# Antibody substitutions against HycH

An arginine followed by a proline and a histidine is the landmark of this mostly helical site on HycH, a formate hydrogenlyase maturation protein from Pseudomonadota. The binder was an antibody Fv, numbered here sequentially along each chain. All structures and binding effects were computed, not measured.

Target: MDRYSQYSQPVVLFYALNQKFVDSDEDVPEQSQQVMYYSLAIGHHVGVIDCFKPILQCTYEQYKQWLDKLPESESKRKLAGLIKFGEIMIDVTHINGLALILSKNRPHFSDQECEWTDILMANFAAIQKEPAMYLMVKRKG

Starting Fv: VH: QVQLQESGPGLVKPSQTLSLTCSFSGFSISTSRSGSGWIRQPSGKGLEWLAHIFSSGRIYYNPSLKSRLTISKDTSKNQVSLKITSVTAADTAVYFCAHLALSYRIFEYWGQGTLVTVSS VL: DIQMTQSTSSLSASVGDRVTITCRASQSILDHLNWYQQKPGKAVKLLIYYASNLASGVPSRFSGSGSGTDYTLTISSLQQEDFATYFCQQSFVASSTFGQGTKLEIK

Structure prediction before any mutation:
Amino acid sequence: MDRYSQYSQPVVLFYALNQKFVDSDEDVPEQSQQVMYYSLAIGHHVGVIDCFKPILQCTYEQYKQWLDKLPESESKRKLAGLIKFGEIMIDVTHINGLALILSKNRPHFSDQECEWTDILMANFAAIQKEPAMYLMVKRKG
Amino acid sequence: QVQLQESGPGLVKPSQTLSLTCSFSGFSISTSRSGSGWIRQPSGKGLEWLAHIFSSGRIYYNPSLKSRLTISKDTSKNQVSLKITSVTAADTAVYFCAHLALSYRIFEYWGQGTLVTVSS
Amino acid sequence: DIQMTQSTSSLSASVGDRVTITCRASQSILDHLNWYQQKPGKAVKLLIYYASNLASGVPSRFSGSGSGTDYTLTISSLQQEDFATYFCQQSFVASSTFGQGTKLEIK
């Protein structure tokens, strides 16, 4: 029972996902994982992704405050897409620009934002090594 | 112009604490969104980052040396200091201080370095 | 830790030559690669930051390029004052690391 969830402000959740199994019909897993794999493959990830542990969670207000510390750029506009659309995907085509803007502006960040930046940078490096990996960022509430 | 000058003991005996000071001129170490740090170079070898401290007070240490390092700042003297405890011959190096203005990990301005020899 | 490798420890060249110095990272560093120049008795000088951006006051004959794991520093027409040791550095993760250096010597 979670009575505190009734008073929570909106949150932003980051998930690390991999499209590798979607692009190969010979790699479809068996048994207990097949519902999750199939749901991701046909784009029903919103319902299934809620069962995953996010790599990063902040409040929606914290997300907006973090973005406001970034200069105008294509990378900032990508992150601002969460505000407009409620979700965004970050893939191999986005990570160089995002990594650089976050690194350049880190002296402006709070300690918490620096910790979140470290989490993102590790995941950007993982996406560079395995381009089928991507981040899904979702507003909830 | 930004100028940095290292000051150190020259010679330190094994097991003692090495203390270094960097004096800045041409800007204040309290300048927002800037940092100062230390890099060392053993003779004929590469550069090794040690630590840096930002104007906010946020500190970063090289994880392999963290247990032996203490970085601090004295804004009234416009100085940044580094202590290394329990020194050995492996700590013999030229020690540089540097200023970070472009990013928290890019060393834009450097001092000329000061040699510290650890010898019994 | 991210290892930075400069495979050439020294190069000989003449004034006027075009020189390239290479640096390889053990994993992708997303253009977080910086170049420094070191001369005996002088302060180390930042030349290039974020792979390709020229630092203030650095002559335009210096340029940087590369991506992922492989980066280069180029001096388009070597001058007498360019004989020095050149270091690359990754600024991607908290434990910043440097290459071992490439000494550029007069031929």

Each mutant was built on and compared with the reference, meaning the best design so far. Its substitutions were carried forward only where stated.

## Heavy-chain R58E/Y104R

Heavy-chain R58 formed a salt bridge with target D111, and heavy-chain Y104 lay against target R106. With R58E/Y104R, the Fv was predicted to grip far worse. No reliable pose emerged, but repulsion was plausible, since each substitution put a charge near a like one.

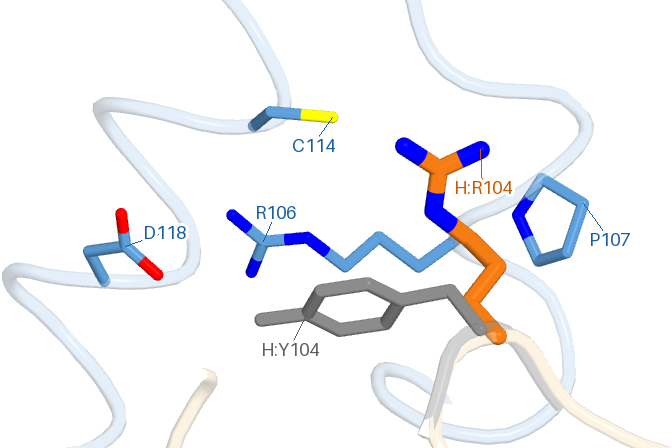
Heavy-chain Y104R laid onto the reference pose near target R106, P107, C114 and D118, with the old side chain gray, the new one orange and target residues blue. Each close-up shows one of several predicted models, with close polar atoms joined by dashes; a bond that most other predictions lack is treated as absent in the text.

## Heavy-chain F54S / light-chain H32Q

Heavy-chain F54 had no steady contact, while light-chain H32 touched target A99, L100 and S103, hydrogen-bonding to the last. The model expected binding to fall with this pair. The mutant could not be placed with confidence. Losing the histidine's fit may have mattered, though neither substitution was tested alone.

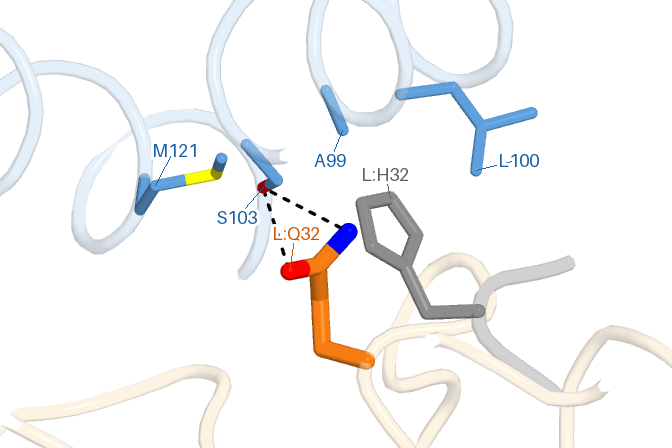
Light-chain H32Q beside target A99, L100, S103 and M121.

## Light-chain S28Q/L30Q

Light-chain S28 touched target Q128, and light-chain L30 nestled among target I95, N96, A99, F124 and Q128. This mutant was predicted to associate less readily than the reference. Its pose was uncertain, but polar glutamine probably suited that partly hydrophobic patch less than leucine did.

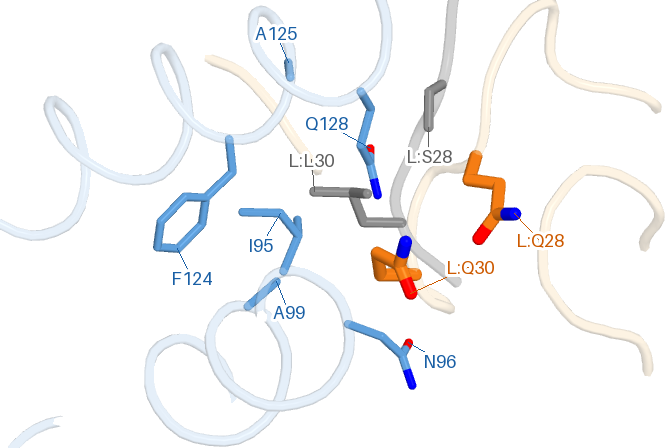
Light-chain S28Q/L30Q with target I95, N96, A99, F124 and Q128.

## Light-chain S28P/F92P

Light-chain S28 met target Q128, while light-chain F92 covered target M121 and A125. With both turned to proline, modelled affinity was far lower. There was no dependable pose to inspect. Proline restricts the backbone and lacks an amide hydrogen, so loop distortion may have compounded the loss of the aromatic ring.

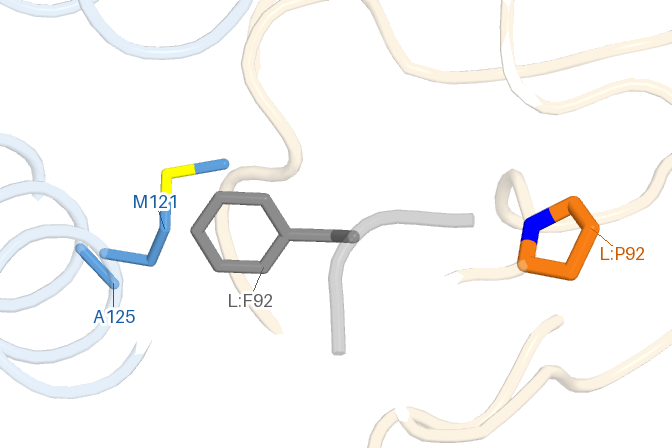
Light-chain F92P overlaid on the reference pose beside target M121 and A125.

## Heavy-chain R33E/Y60N

Heavy-chain R33 lay against target P107 and H108, hydrogen-bonding to the latter, and heavy-chain Y60 grazed target R106. R33E/Y60N made the predicted grip much weaker. The new contacts were unresolved, but a shorter, oppositely charged glutamate seemed unlikely to replace arginine's reach and hydrogen-bond donors.

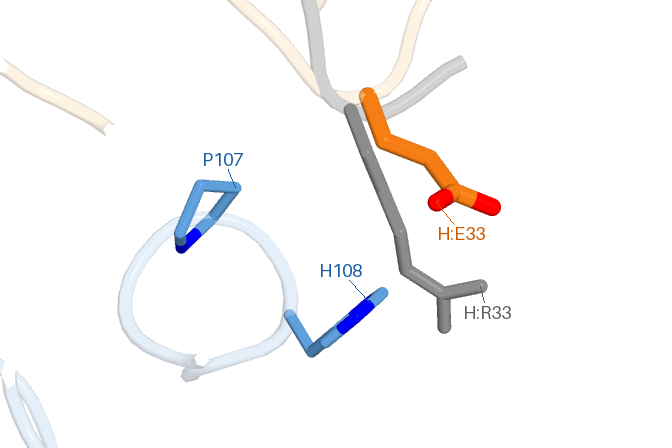
Heavy-chain R33E overlaid on the reference pose near target P107 and H108.

## Heavy-chain R33Y / light-chain F92M

This pair altered heavy-chain R33, at target P107 and H108, and light-chain F92, at target M121 and A125. Binding was expected to fall sharply, and the model settled on no clear arrangement. Two separate contact patches had changed shape at once, so either could have been responsible.

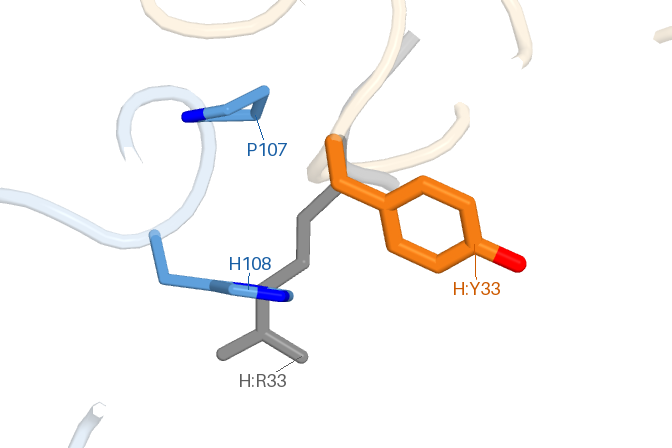
Heavy-chain R33Y laid onto the reference pose beside target P107 and H108.

## Light-chain H32Q/F92Y

Light-chain H32 contacted target A99, L100 and S103, and light-chain F92 rested on target M121 and A125. The mutant was predicted to associate far less readily, with no trustworthy pose. H32Q had now appeared in two losing pairs, which cast suspicion on it without isolating its effect.

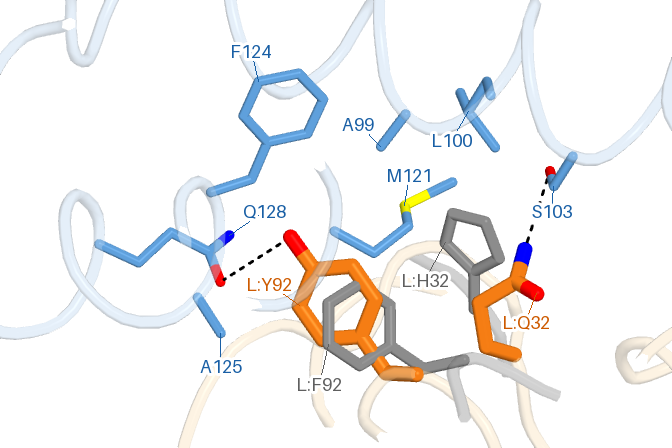
Light-chain H32Q/F92Y among target A99, L100, S103, M121, A125 and Q128.

## Heavy-chain S103N / light-chain F92Y

Heavy-chain S103 only brushed the target's own S103, while light-chain F92 sat on target M121 and A125. Computed affinity was far higher, and this mutant became the reference.

The pose shifted. Heavy-chain N103 met target P107, and light-chain Y92 kept the old ring's contacts while reaching target A99 and hydrogen-bonding to Q128. Heavy-chain S32, R33 and L102 gained hydrogen bonds to target D111, F109 and R106, respectively, although some packing against target I95, H108 and Q128 was lost. The gain probably reflected this wider resettling. Since F92Y had also appeared in a losing pair, tyrosine alone could not be credited.

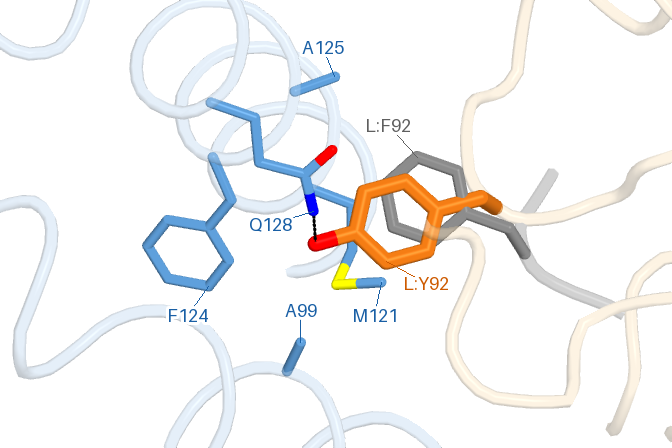
Light-chain F92Y with target A99, M121, F124, A125 and Q128.

## Heavy-chain Y60N/R105K

Heavy-chain Y60 now skimmed target E115 and D118. Heavy-chain R105 formed a salt bridge with target D118 but also pressed against the like-charged target R106. With Y60N/R105K, the predicted grip was far worse and the pose indeterminate. Lysine may have kept the repulsion while bridging less well, but Y60N, common to two large losses, was equally suspect.

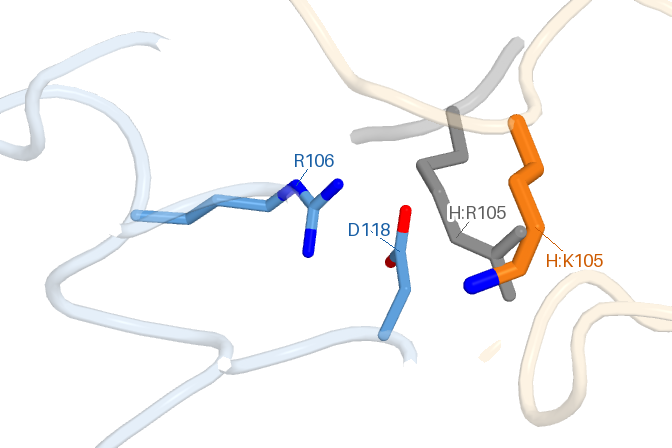
Heavy-chain R105K overlaid on the reference pose near target R106 and D118.

## Heavy-chain F54K / light-chain Y92S

Heavy-chain F54 touched target E115. Light-chain Y92 contacted target A99, M121 and A125 and hydrogen-bonded to Q128. The model expected a steep drop in binding and offered no firm pose. Removing both aromatic rings probably cost more packing than any attraction between lysine and glutamate could repay.

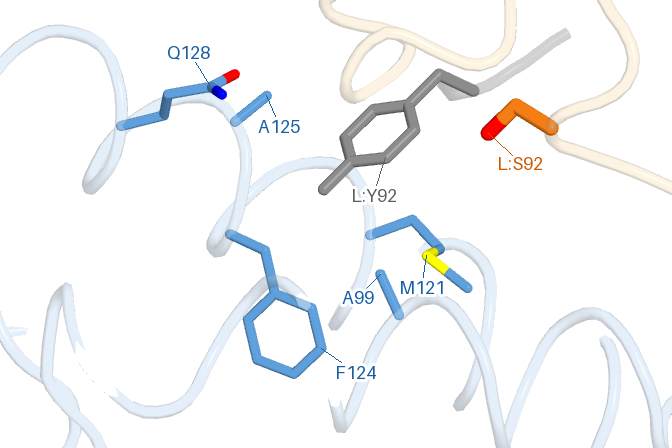
Light-chain Y92S facing target A99, M121, F124, A125 and Q128.

## Light-chain Q27M/Y92L

Light-chain Q27 hydrogen-bonded to target Q128 and the A125 backbone, beside the patch held by light-chain Y92. This mutant was predicted to associate much less readily. Its geometry remained unclear, but neither replacement could reproduce the old side-chain hydrogen bonds, suggesting that hydrophobicity alone was insufficient here.

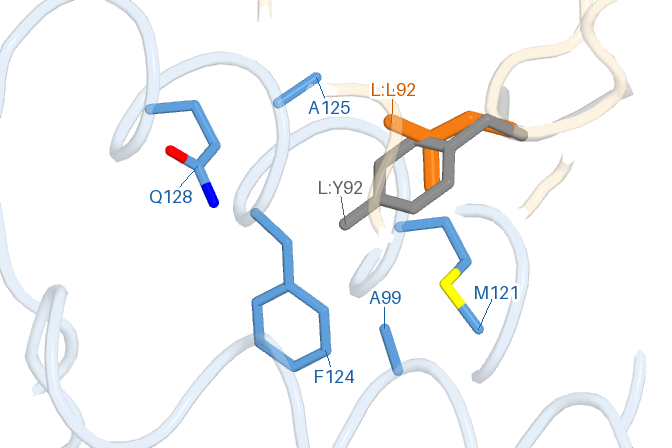
Light-chain Y92L beside target A99, M121, F124, A125 and Q128.

## Heavy-chain F54Y

Heavy-chain F54 leaned on target E115. With F54Y, modelled affinity was higher, and the mutant became the reference. Tyrosine retained that contact and added both packing and a hydrogen bond to target D118. This substitution stood alone, so the gain was its own, probably because the hydroxyl gave a nearby carboxylate a partner without sacrificing the ring.

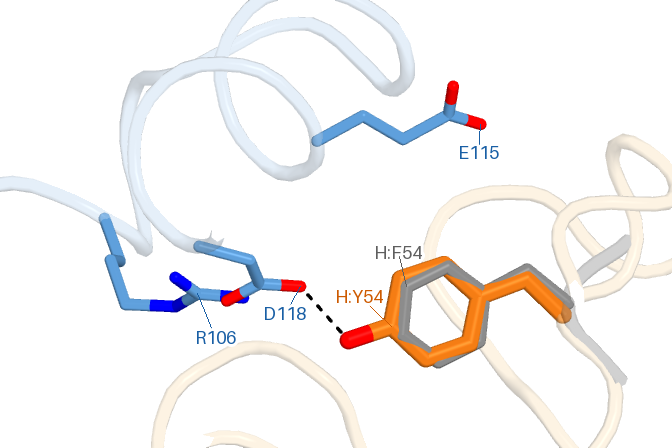
Heavy-chain F54Y with target R106, E115 and D118.

## Heavy-chain N103F / light-chain H32W

Heavy-chain N103 touched target P107 and hydrogen-bonded through its backbone to target R106. Light-chain H32 contacted target M121 and hydrogen-bonded to target S103. The predicted grip weakened greatly, and no convincing pose was found. Both replacements were bulkier, making crowding a reasonable guess.

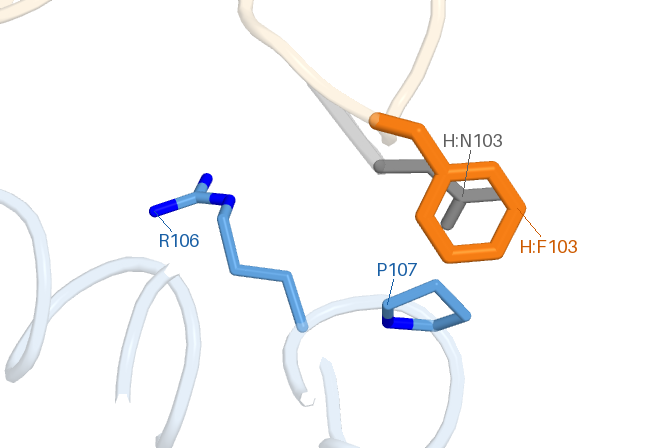
Heavy-chain N103F laid onto the reference pose near target R106 and P107.

## Heavy-chain A101S/R105L

Heavy-chain A101 had no stable contact, while heavy-chain R105 still bridged to target D118 and sat against target R106. The model expected binding to rise, and both substitutions entered the reference.

Heavy-chain L105 kept the packing against target R106, and heavy-chain S101 made no lasting contact. Heavy-chain L102 also reached target C114, and light-chain A94 reached target D118. Relief of charge repulsion plausibly outweighed the lost salt bridge, although the serine might have helped by influencing loop shape.

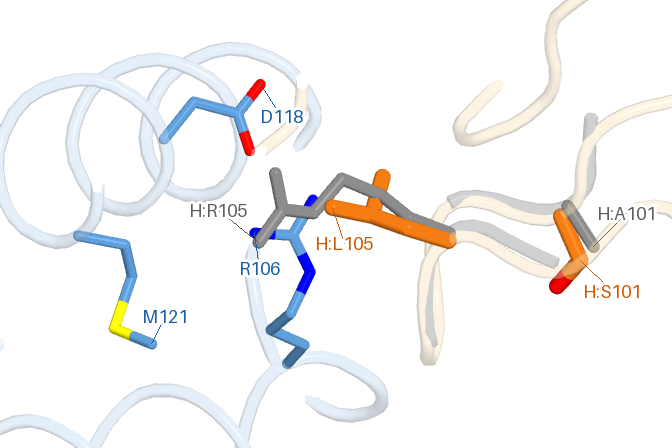
Heavy-chain A101S/R105L near target R106, D118 and M121.

## Light-chain H32Y

Light-chain H32 lay against target S103 and M121, hydrogen-bonding to the serine. The H32Y mutant was predicted to associate less readily. Tyrosine still touched target S103 but lost that bond and the M121 contact, bonding instead to the target K104 backbone.

Elsewhere, light-chain Y92 regained a hydrogen bond to target Q128 that the reference lacked, but some packing on target L100, P107 and F124 disappeared. The larger ring apparently disturbed the surrounding fit more than the new bonds helped.

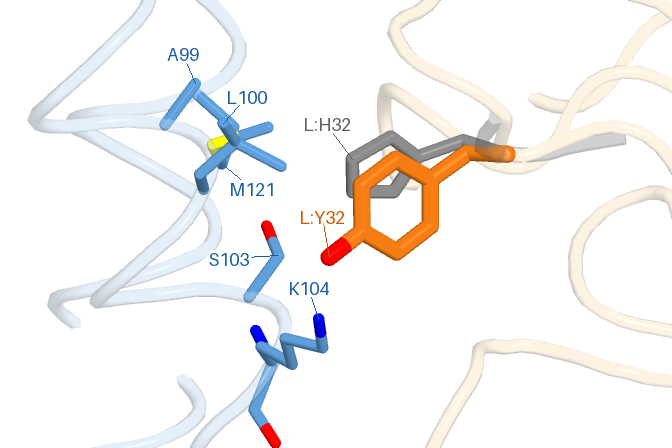
Light-chain H32Y among target A99, L100, S103, K104 and M121.

## Light-chain S28T/Y92R

Light-chain S28 hydrogen-bonded through its backbone to target Q128, and light-chain Y92 covered target A99, M121, F124 and A125. Computed affinity was lower than the reference's. Threonine preserved the backbone bond, while arginine bonded to target Q128 but packed only against A125. Light-chain Q27 also lost its bond to the target A125 backbone. Poorer coverage of the hydrophobic patch seemed the likeliest cost.

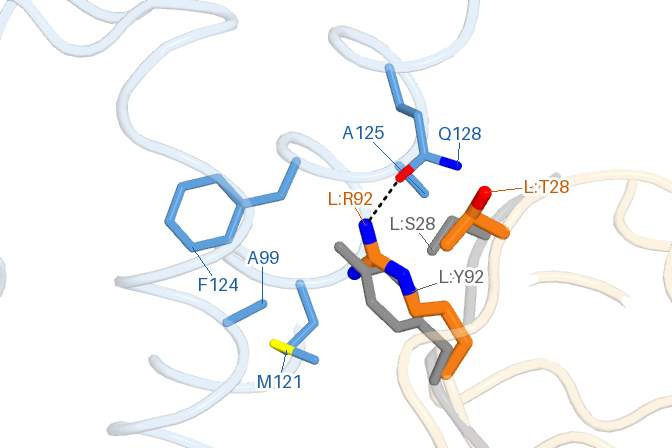
Light-chain S28T/Y92R with target A99, M121, F124, A125 and Q128.

## The resulting design

The overall best carried heavy-chain F54Y/A101S/S103N/R105L and light-chain F92Y, and was predicted to bind far better than the start.

Final Fv: VH: QVQLQESGPGLVKPSQTLSLTCSFSGFSISTSRSGSGWIRQPSGKGLEWLAHIYSSGRIYYNPSLKSRLTISKDTSKNQVSLKITSVTAADTAVYFCAHLSLNYLIFEYWGQGTLVTVSS VL: DIQMTQSTSSLSASVGDRVTITCRASQSILDHLNWYQQKPGKAVKLLIYYASNLASGVPSRFSGSGSGTDYTLTISSLQQEDFATYFCQQSYVASSTFGQGTKLEIK

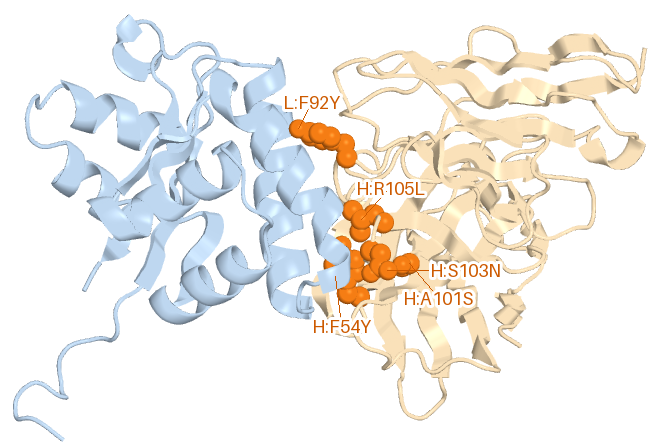
The whole final complex, with the target pale blue, the binder pale orange and side chains differing from the start as orange spheres.

## What HycH wanted from a binder

On the light chain, the predictions favored tyrosine at 92 over the hydrophobic patch of target A99, M121, F124 and A125, and a compact, hydrogen-bonding histidine at 32 beside target S103. Light-chain L30 supplied nonpolar packing, and light-chain Q27 supplied hydrogen bonds around target Q128.

On the heavy chain, they favored hydroxyl-bearing rings at 54 and 60 facing acidic target D118, and arginine at 33 to reach the target backbone at R106 and F109. Around target R106 and P107, they favored the uncharged heavy-chain N103, Y104 and L105.

The predictions argued against positive charge beside target R106, acidic residues at heavy-chain 33 or 58, bulky rings at light-chain 32 or heavy-chain 103, prolines at light-chain 28 and 92, and loss of the aromatic ring at light-chain 92. Only heavy-chain F54Y and light-chain H32Y were tested singly, so the best-supported preferences were tyrosine over phenylalanine beside target D118, and histidine over tyrosine beside target S103.